This site, on an ABM domain-containing protein from Actinomycetota, poses a problem of mixed chemistry. Its strands and helices offer aliphatic and aromatic side chains that gain from being covered, alongside acidic and basic ones that need water or a polar partner. The binder that has to satisfy both is a nanobody (VHH).

Target sequence: MPEPREPAFVVSSEVHVEVDGADGLEGAFRDRLGAVDGWPGFRHLEVWRDVTRPGQYLMVSWWDAREDWVAYMRSDAHGRSHARMPDDPAPRAAGVRRWELVAE

Starting nanobody: QVQLVESGGGLVQAGGSLRLSCAASGSISLILRMGWYRQAPGKQRELVAAISLGGKLYYADSVKGRFTISRDNAKNTVYLQMNSLKPGDTAVYYCNLQAIVFLAPMEYWGQGTQVTVSS

In silico complex, binder last:
Amino acid sequence: MPEPREPAFVVSSEVHVEVDGADGLEGAFRDRLGAVDGWPGFRHLEVWRDVTRPGQYLMVSWWDAREDWVAYMRSDAHGRSHARMPDDPAPRAAGVRRWELVAE
Amino acid sequence: QVQLVESGGGLVQAGGSLRLSCAASGSISLILRMGWYRQAPGKQRELVAAISLGGKLYYADSVKGRFTISRDNAKNTVYLQMNSLKPGDTAVYYCNLQAIVFLAPMEYWGQGTQVTVSS
């Protein structure tokens, strides 16, 4: 029997670049899709281009469990870059959404 | 962790020049845009200049022809050459980075550097 695959915890991130940066973004992801390899619970990453909105992209990552992605988000790799200015909000990951599988 | 280190501010007489630098360090997957904002006392923070991933340049109307933004991709560093400075350019200048850090689009700010232009 084929080995069943546990449903992934899925995260999506929206990215917008100026159209003149689209080739650079796509090239960088082709060269660096393996940069997250070895993180506990990471499965894979895909980058999708919106066919109707130039410069608009969707990053989709698959994880073994929500807890693995949460641990990544708490890691020092996502730490703050400097002491906070008095009225500045904390850095935030804009356009991040979380998904669970409901059908195949 | 991502850090922005700014330098190059100071006191200068009107008509003078300064060069600001901002170096980004840490695990950055891709820099989408780097730039400079400024905020004078009692005013809103305003975009001064930026450079996109594809090299497109943006300048506030008030600085066009006087300020030049450039970057060194090997050093993840952006520069702002400020010529023909006027007292109205007095402000705290903040480096801004929009980047993909691992799997998320993130925005980072430098701590700011003071530029003071005396008449």
């Amino acid at each position: 029997m084929p080995e069943p695959r546990e449903p992934a915890f899925v995260v999506s991130s929206e990215v917008h670049v100026e159209v003149d940066g689209a080739d650079g973004l796509e090239g960088a992801f082709r060269d660096r899709l393996g940069a997250v390899d070895g993180w506990p619970g990471f499965r894979h990453l895909e980058v999708w281009r919106d066919v109707t909105r130039p410069g608009q992209y969707l990053m989709v990552s698959w994880w073994d469990a929500r807890e693995d992605w949460v641990a990544y988000m708490r890691s020092d790799a996502h730490g703050r870059s400097h002491a906070r200015m008095p009225d500045d909000p904390a850095p935030r990951a804009a356009g991040v959404r979380r998904w669970e599988l409901v059908a195949e | 962790q991502v850090q922005l280190v700014e330098s190059g501010g100071g006191l200068v007489q009107a008509g003078g020049s300064l060069r600001l630098s901002c170096a980004a360090s840490g695990s950055i997957s891709l820099i989408l845009r780097m730039g400079w904002y400024r905020q004078a006392p009692g005013k809103q923070r305003e975009l001064v200049a930026a450079i996109s991933l594809g090299g497109k340049l943006y300048y506030a109307d008030s600085v066009k022809g006087r300020f030049t933004i450039s970057r060194d991709n090997a050093k993840n560093t952006v520069y702002l050459q400020m010529n023909s400075l006027k007292p109205g350019d007095t402000a705290v200048y903040y480096c801004n980075l929009q980047a993909i850090v691992f799997l998320a689009p993130m925005e980072y700010w430098g701590q700011g550097t003071q530029v003071t232009v005396s008449s």

All structures and outcomes here come from calculation, not from experiment. Numbering runs sequentially along each chain rather than by an antibody scheme, and residues belong to the binder unless marked as the target's.

At the start, the nanobody's CDR3 loop lays I100, F102, L103 and P105 against largely nonpolar target residues. CDR1 meets the helix bearing target L25 and A28, while CDR2 lies by target E18 and D20. Each variant is compared with the parent sequence, the best design so far, and its changes are carried forward only if it is favored.

## Variant 1: Glycine and arginine

What does S29G + K56R, in CDR1 and CDR2, do to the design?

Prediction: The pair is disfavored by the calculation. K56 forms a salt bridge with target E18 and a backbone hydrogen bond to target D20, whereas R56 only rests against the glutamate. Position 29 grazes target R32 either way. The lost polar bonds are a plausible cause, and they show that conserving a charge need not conserve a salt bridge.

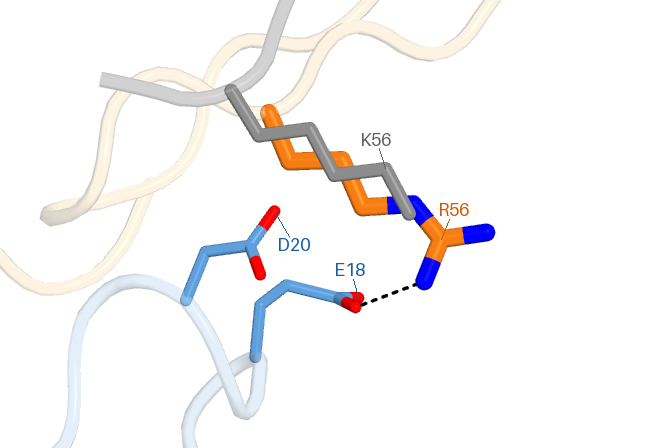
K56R is shown beside target E18 and D20, with the old side chain gray, the new one orange and target residues blue. These views use one predicted model apiece and draw its polar contacts as dashes; some don't hold up in repeat predictions, and the text doesn't count them.

## Variant 2: Moving a ring in CDR3

How does V101Y + F102I fare?

Prediction: It is expected to reduce affinity. In the parent sequence, V101 has no lasting target contact, while F102 lies against target W39 and Y72. Removing that ring from its aromatic neighbors may be costly, but the variant cannot be placed reliably on the target, so its new contacts are unknown.

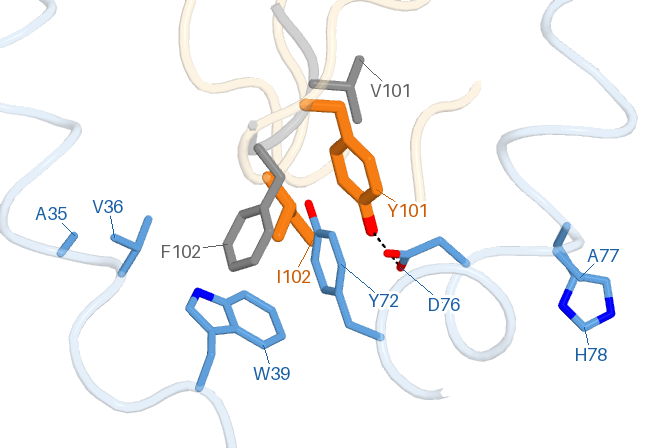
V101Y + F102I is shown with target W39, Y72 and H78.

## Variant 3: Arginines in CDR1 and CDR3

What follows from L30R + P105R?

Prediction: The calculation strongly disfavors it. L30 ordinarily touches target L25 and A28, and P105 sits against target S13, V15 and A94. No dependable arrangement emerges for the variant. These uncharged patches probably offer little compensation for stripping water from an arginine, though neither change is tested alone.

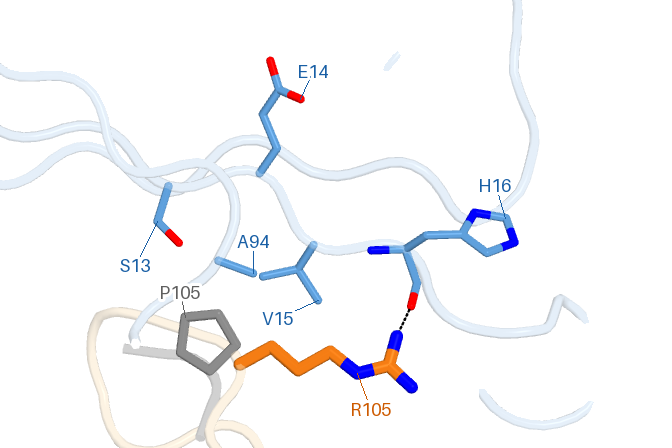
P105R appears beside target S13, V15 and A94.

## Variant 4: Three tyrosines

What is the effect of L53Y + G54Y in CDR2, together with I100Y in CDR3?

Prediction: This combination is predicted to be very harmful. In the parent sequence, L53 contacts target G21 and L25, G54 skims target D20 and G21, and I100 nestles against target V15, F29 and M59. Three large rings may crowd these spaces, but the modelled complex is too uncertain to show it.

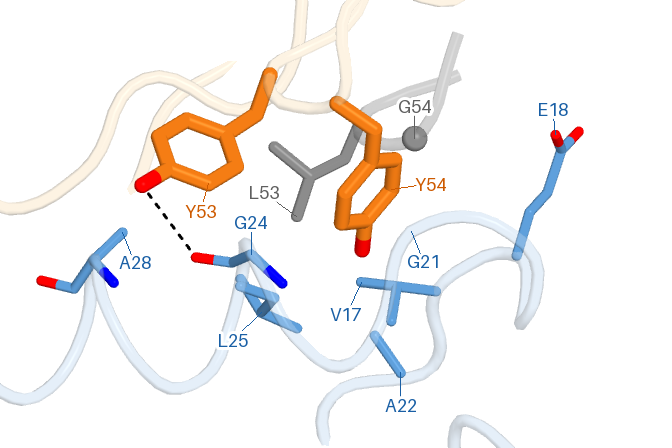
L53Y + G54Y is shown near target G21, G24 and L25.

## Variant 5: Charge and ring in CDR3

How does the design respond to F102R + M106F?

Prediction: It is favored by the calculation, and both changes enter the parent sequence. R102 gives up the phenylalanine's contact with target W39 but stays against target Y72. It also touches target M73, hydrogen-bonds to that residue's backbone and forms a salt bridge with target D76. Arginine suits such a boundary, having a hydrocarbon stem and a charged tip.

Where M106 has no steady partner, F106 reaches target M73 and P91. Either change may supply the gain, which comes despite the loss of a salt bridge between framework R45 and target D88.

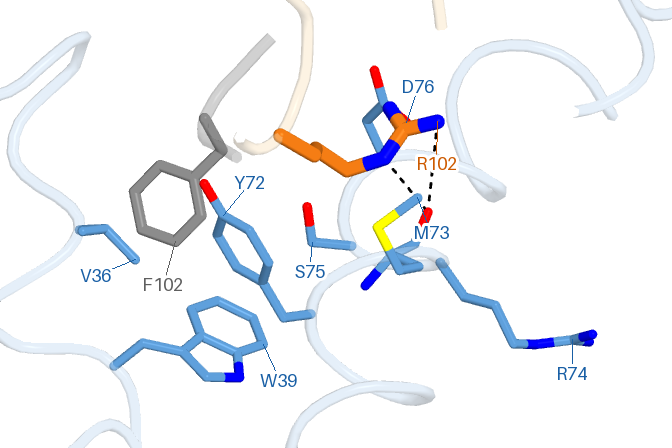
F102R is shown among target W39, Y72, M73 and D76.

## Variant 6: A change in each loop

What comes of L30I + S52F + P105D?

Prediction: The trio is expected to enhance affinity and is carried forward. In CDR1, I30 contacts target A28, F29 and R32, a little further along the helix than leucine does. In CDR2, F52 trades serine's hydrogen bond with target D20 for packing against target E18 and G21. In CDR3, D105 retains proline's contact with target V15.

Elsewhere, L32 meets target V17, and G54 and Q98 hydrogen-bond to the backbones of target G21 and H16, respectively, while K56 loses its backbone bond to target D20. The loops may seat better overall, but no single change can take the credit.

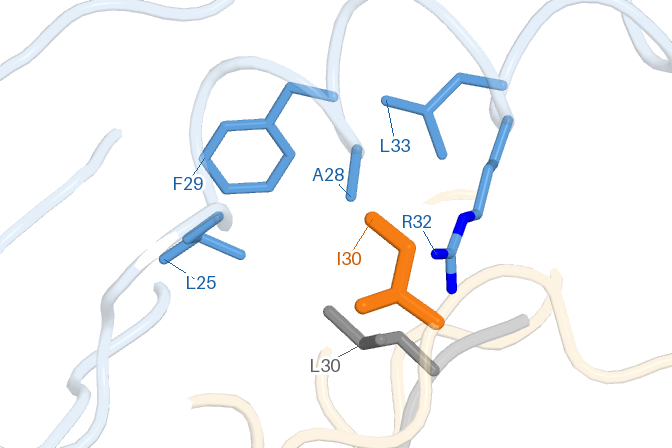
L30I is drawn with target L25, A28, F29 and R32.

## Variant 7: Methionine and glutamine

What happens with L103M + Y108Q, both in CDR3?

Prediction: A large reduction in affinity is expected. L103 sits among target L33, V36, L45, M59 and Y72. M103 occupies much the same pocket and extends to target F42, S61 and W63, but Q108 loses tyrosine's contact with target P91. The nanobody also shifts, breaking hydrogen bonds from Q1 to target D76 and from G54 to target G21. These losses appear to outweigh anything gained in the pocket.

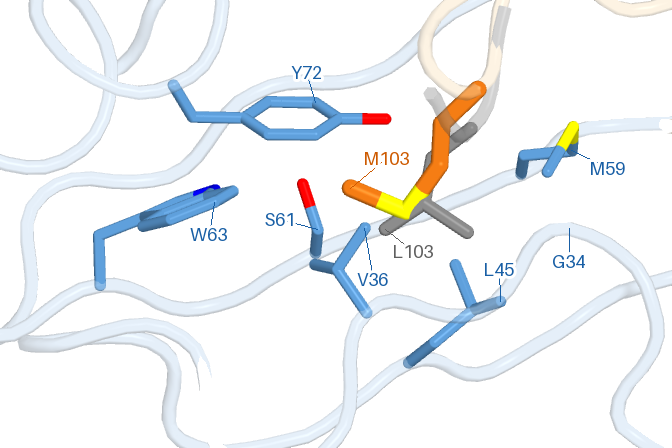
L103M is shown with target V36, L45, M59, W63 and Y72.

## Variant 8: Glycine, glutamate and histidine

How does R102G + L103E + Y108H in CDR3 compare?

Prediction: It is heavily disfavored by the calculation. The variant has no trustworthy placement, so any explanation rests on what it replaces. Glycine cannot reproduce the salt bridge from R102 to target D76, glutamate would bring charge into the hydrophobic pocket around L103, and histidine replaces the ring that meets target P91. Each could contribute.

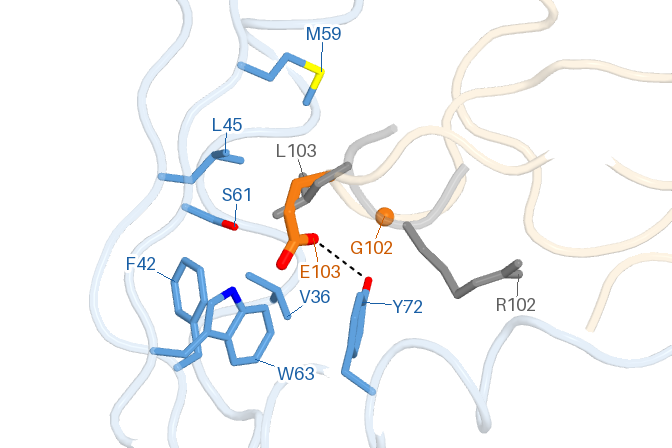
R102G + L103E appears with target V36, L45, M59 and Y72.

## Variant 9: Methionine alone

What does L103M do by itself?

Prediction: The change is predicted to be harmful. Methionine again reaches target F42, S61 and W63 while leaving target L33, and the backbone bond between G54 and target G21 disappears. Touching more residues need not mean fitting better, and the branched, less flexible leucine may suit this pocket more closely. The penalty is smaller than in variant 7, which suggests that Y108Q adds harm there.

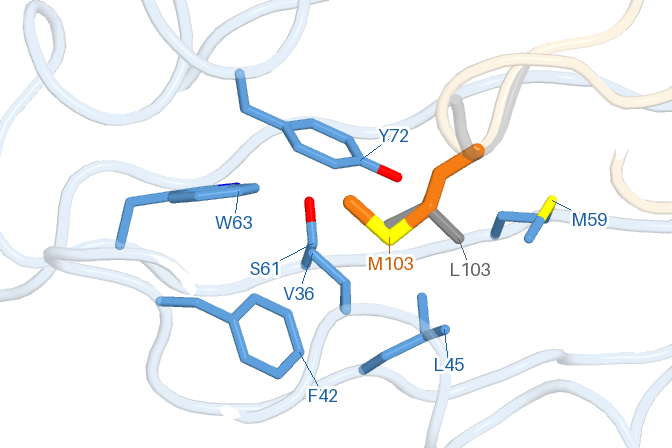
L103M is drawn among target F42, L45, S61 and W63.

## Variant 10: Leucine and serine

Where does I100L + D105S, in CDR3, leave the design?

Prediction: The calculation disfavors this pair. L100 keeps contact with target V15 but exchanges target M59 for F29. S105 leaves target V15 and makes a backbone hydrogen bond with target A94. Meanwhile, I30 parts from target R32, and F52 and G54 lose their links to target G21, so the cost may lie partly in the other loops.

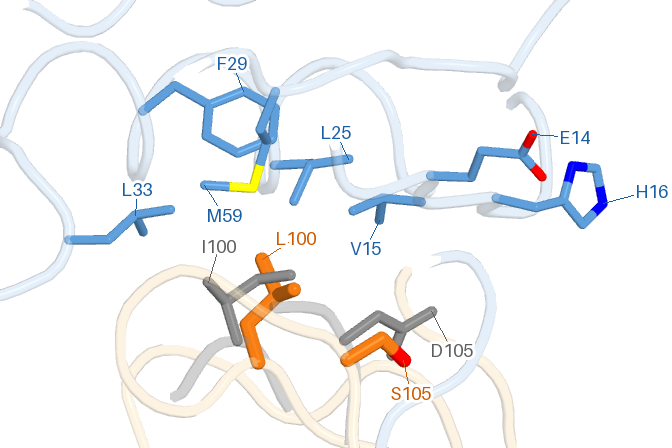
I100L + D105S is shown with target V15, F29 and M59.

## Variant 11: Glutamate and tryptophan

What results from S29E in CDR1 and Y108W in CDR3?

Prediction: Together they are expected to reduce affinity sharply. S29 only brushes target R32 and L33, whereas E29 lies against target L33 and hydrogen-bonds to target Y72. W108 keeps tyrosine's contact with target P91. These local contacts do not explain the result. F52 and G54 do lose their hold on target G21, and L103 on target L33, which may signal poorer seating.

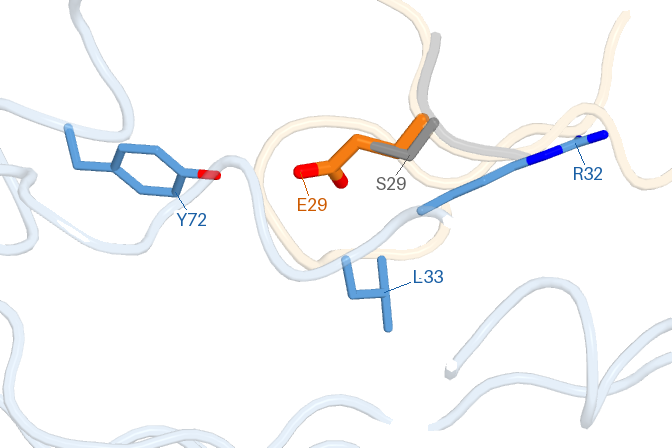
S29E appears beside target R32, L33 and Y72.

## Variant 12: An amide in CDR1

How does L32Q fare?

Prediction: This single change is predicted to be very harmful. L32 rests against target V17, while Q32 makes only glancing contact with target V15, H16, V17 and L25. The hydrogen bonds from G54 to target G21 and from Q98 to target H16 also vanish. A polar amide is probably a poor match for this mostly aliphatic patch.

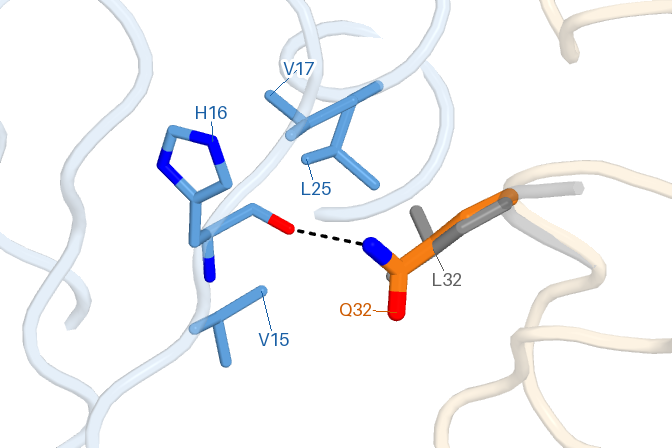
L32Q is shown with target V15, H16, V17 and L25.

## Variant 13: Two reversions and an alanine

What is the effect of I30L + R102F + D105A?

Prediction: The set is strongly disfavored by the calculation. L30 returns to target L25 and A28, leaving target F29 and R32. F102 keeps target Y72 but lacks arginine's bonds to target M73 and D76, and A105 scarcely reaches target S13 and V15. The whole nanobody shifts. This agrees with variants 5 and 6, without separating the contributions.

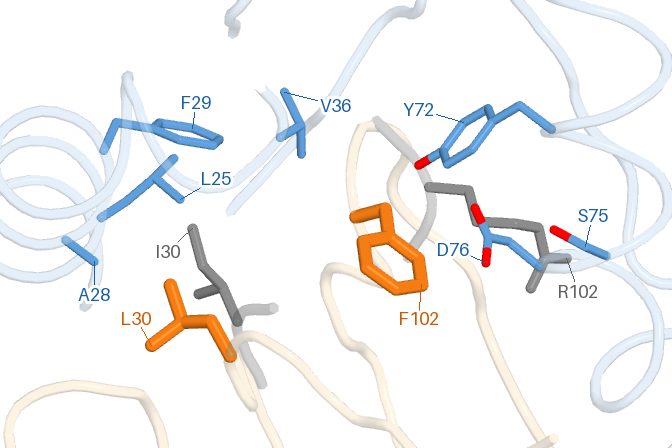
I30L + R102F is drawn with target A28, F29, Y72 and D76.

## Variant 14: An isomer in CDR1

How does L32I fare?

Prediction: It is predicted to be helpful and joins the parent sequence. I32 keeps leucine's contact with target V17 and adds target L25. In CDR2, L53 now meets target G24, and G54 switches its backbone hydrogen bond from target G21 to D23. Taken with L32Q, this suggests a preference for a nonpolar side chain, with branching near the backbone improving the fit.

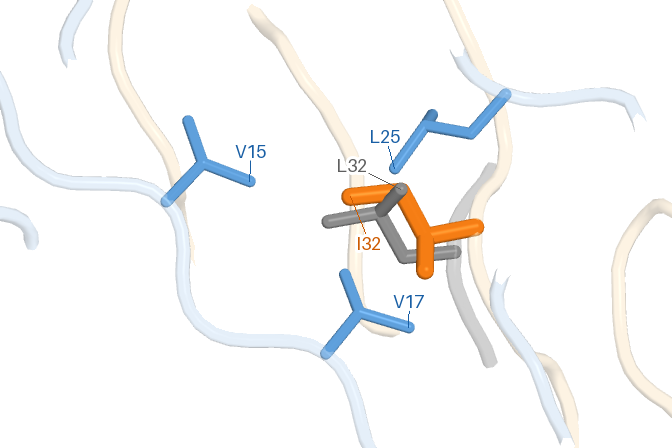
L32I is shown with target V15, V17 and L25.

## Variant 15: Smaller side chains in CDR3

What follows from I100V + A104G?

Prediction: Affinity is expected to fall greatly. In the parent sequence, I100 contacts target V15 and M59, and A104 lightly touches target S13, M59, A93 and V96. Valine may leave a gap and glycine may loosen the loop, but the calculation finds no convincing placement against which to check either idea.

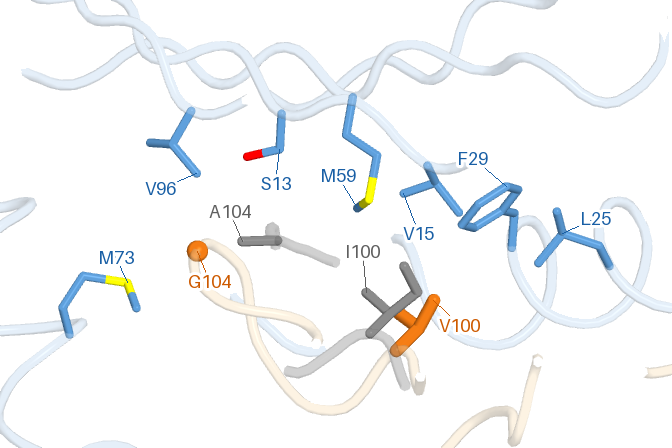
I100V + A104G appears with target S13, V15, M59 and V96.

## Variant 16: Tryptophan and lysine

What does F52W + Y58K do in CDR2?

Prediction: The pair is favored by the calculation, and both changes are kept. In this parent sequence F52 lies against target G21, while the larger W52 covers target E18 too. Y58 has no steady contact, and K58 just reaches target E18. Elsewhere, Q1 gains contact with target R80, and F106 with target P91. Broader packing and positive charge near an acid could both help.

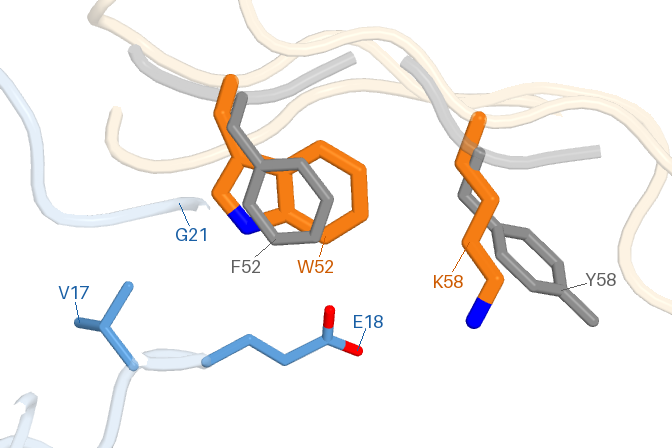
F52W + Y58K is shown beside target V17, E18 and G21.

## The resulting design

Variant 16 is the best overall, and the calculation favors it strongly over the start. It carries L30I + L32I + S52W + Y58K + F102R + P105D + M106F, and its interface is modelled with confidence.

Final nanobody: QVQLVESGGGLVQAGGSLRLSCAASGSISIIIRMGWYRQAPGKQRELVAAIWLGGKLKYADSVKGRFTISRDNAKNTVYLQMNSLKPGDTAVYYCNLQAIVRLADFEYWGQGTQVTVSS

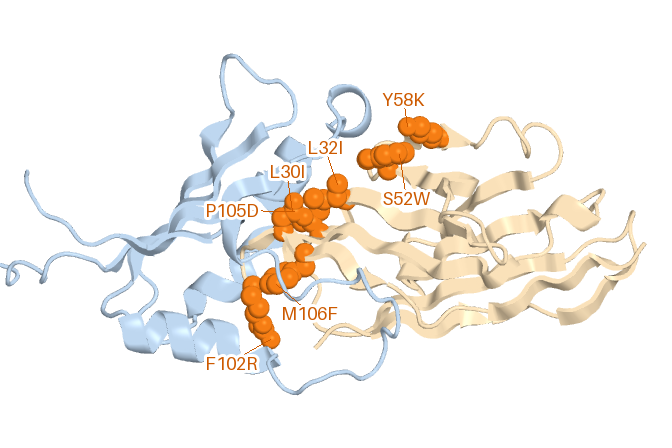
The whole final complex shows the target in pale blue and the binder in pale orange, with side chains that differ from the start as orange spheres.

## What this target wants

The predictions favor a core of branched aliphatic side chains: I30 against target A28, F29 and L33, I32 against target V17 and L25, I100 against target V15 and M59, and L103 among target V36, L45, M59 and Y72. The evidence is cleanest at positions 32 and 103, where changes are tested singly.

Around that core, they favor rings at W52, F106 and Y108, and polar groups with suitable partners. K56 pairs with target E18 and D20, E107 with target R92, and R45 with target D87, while Q98 and D105 hydrogen-bond to the backbone of target H16. R102 lies along target Y72 and M73, although its earlier salt bridge is not seen in the final model.

The predictions argue against glutamine at 32 and methionine at 103. Less directly, since the changes come in combinations, they discourage replacing K56, I100 or Y108, placing charge at 30 or 103, and adding bulk at 53 and 54. Many disfavored variants also lose the backbone hydrogen bond made by G54, so a change in one loop is best judged by its modelled effect on all three.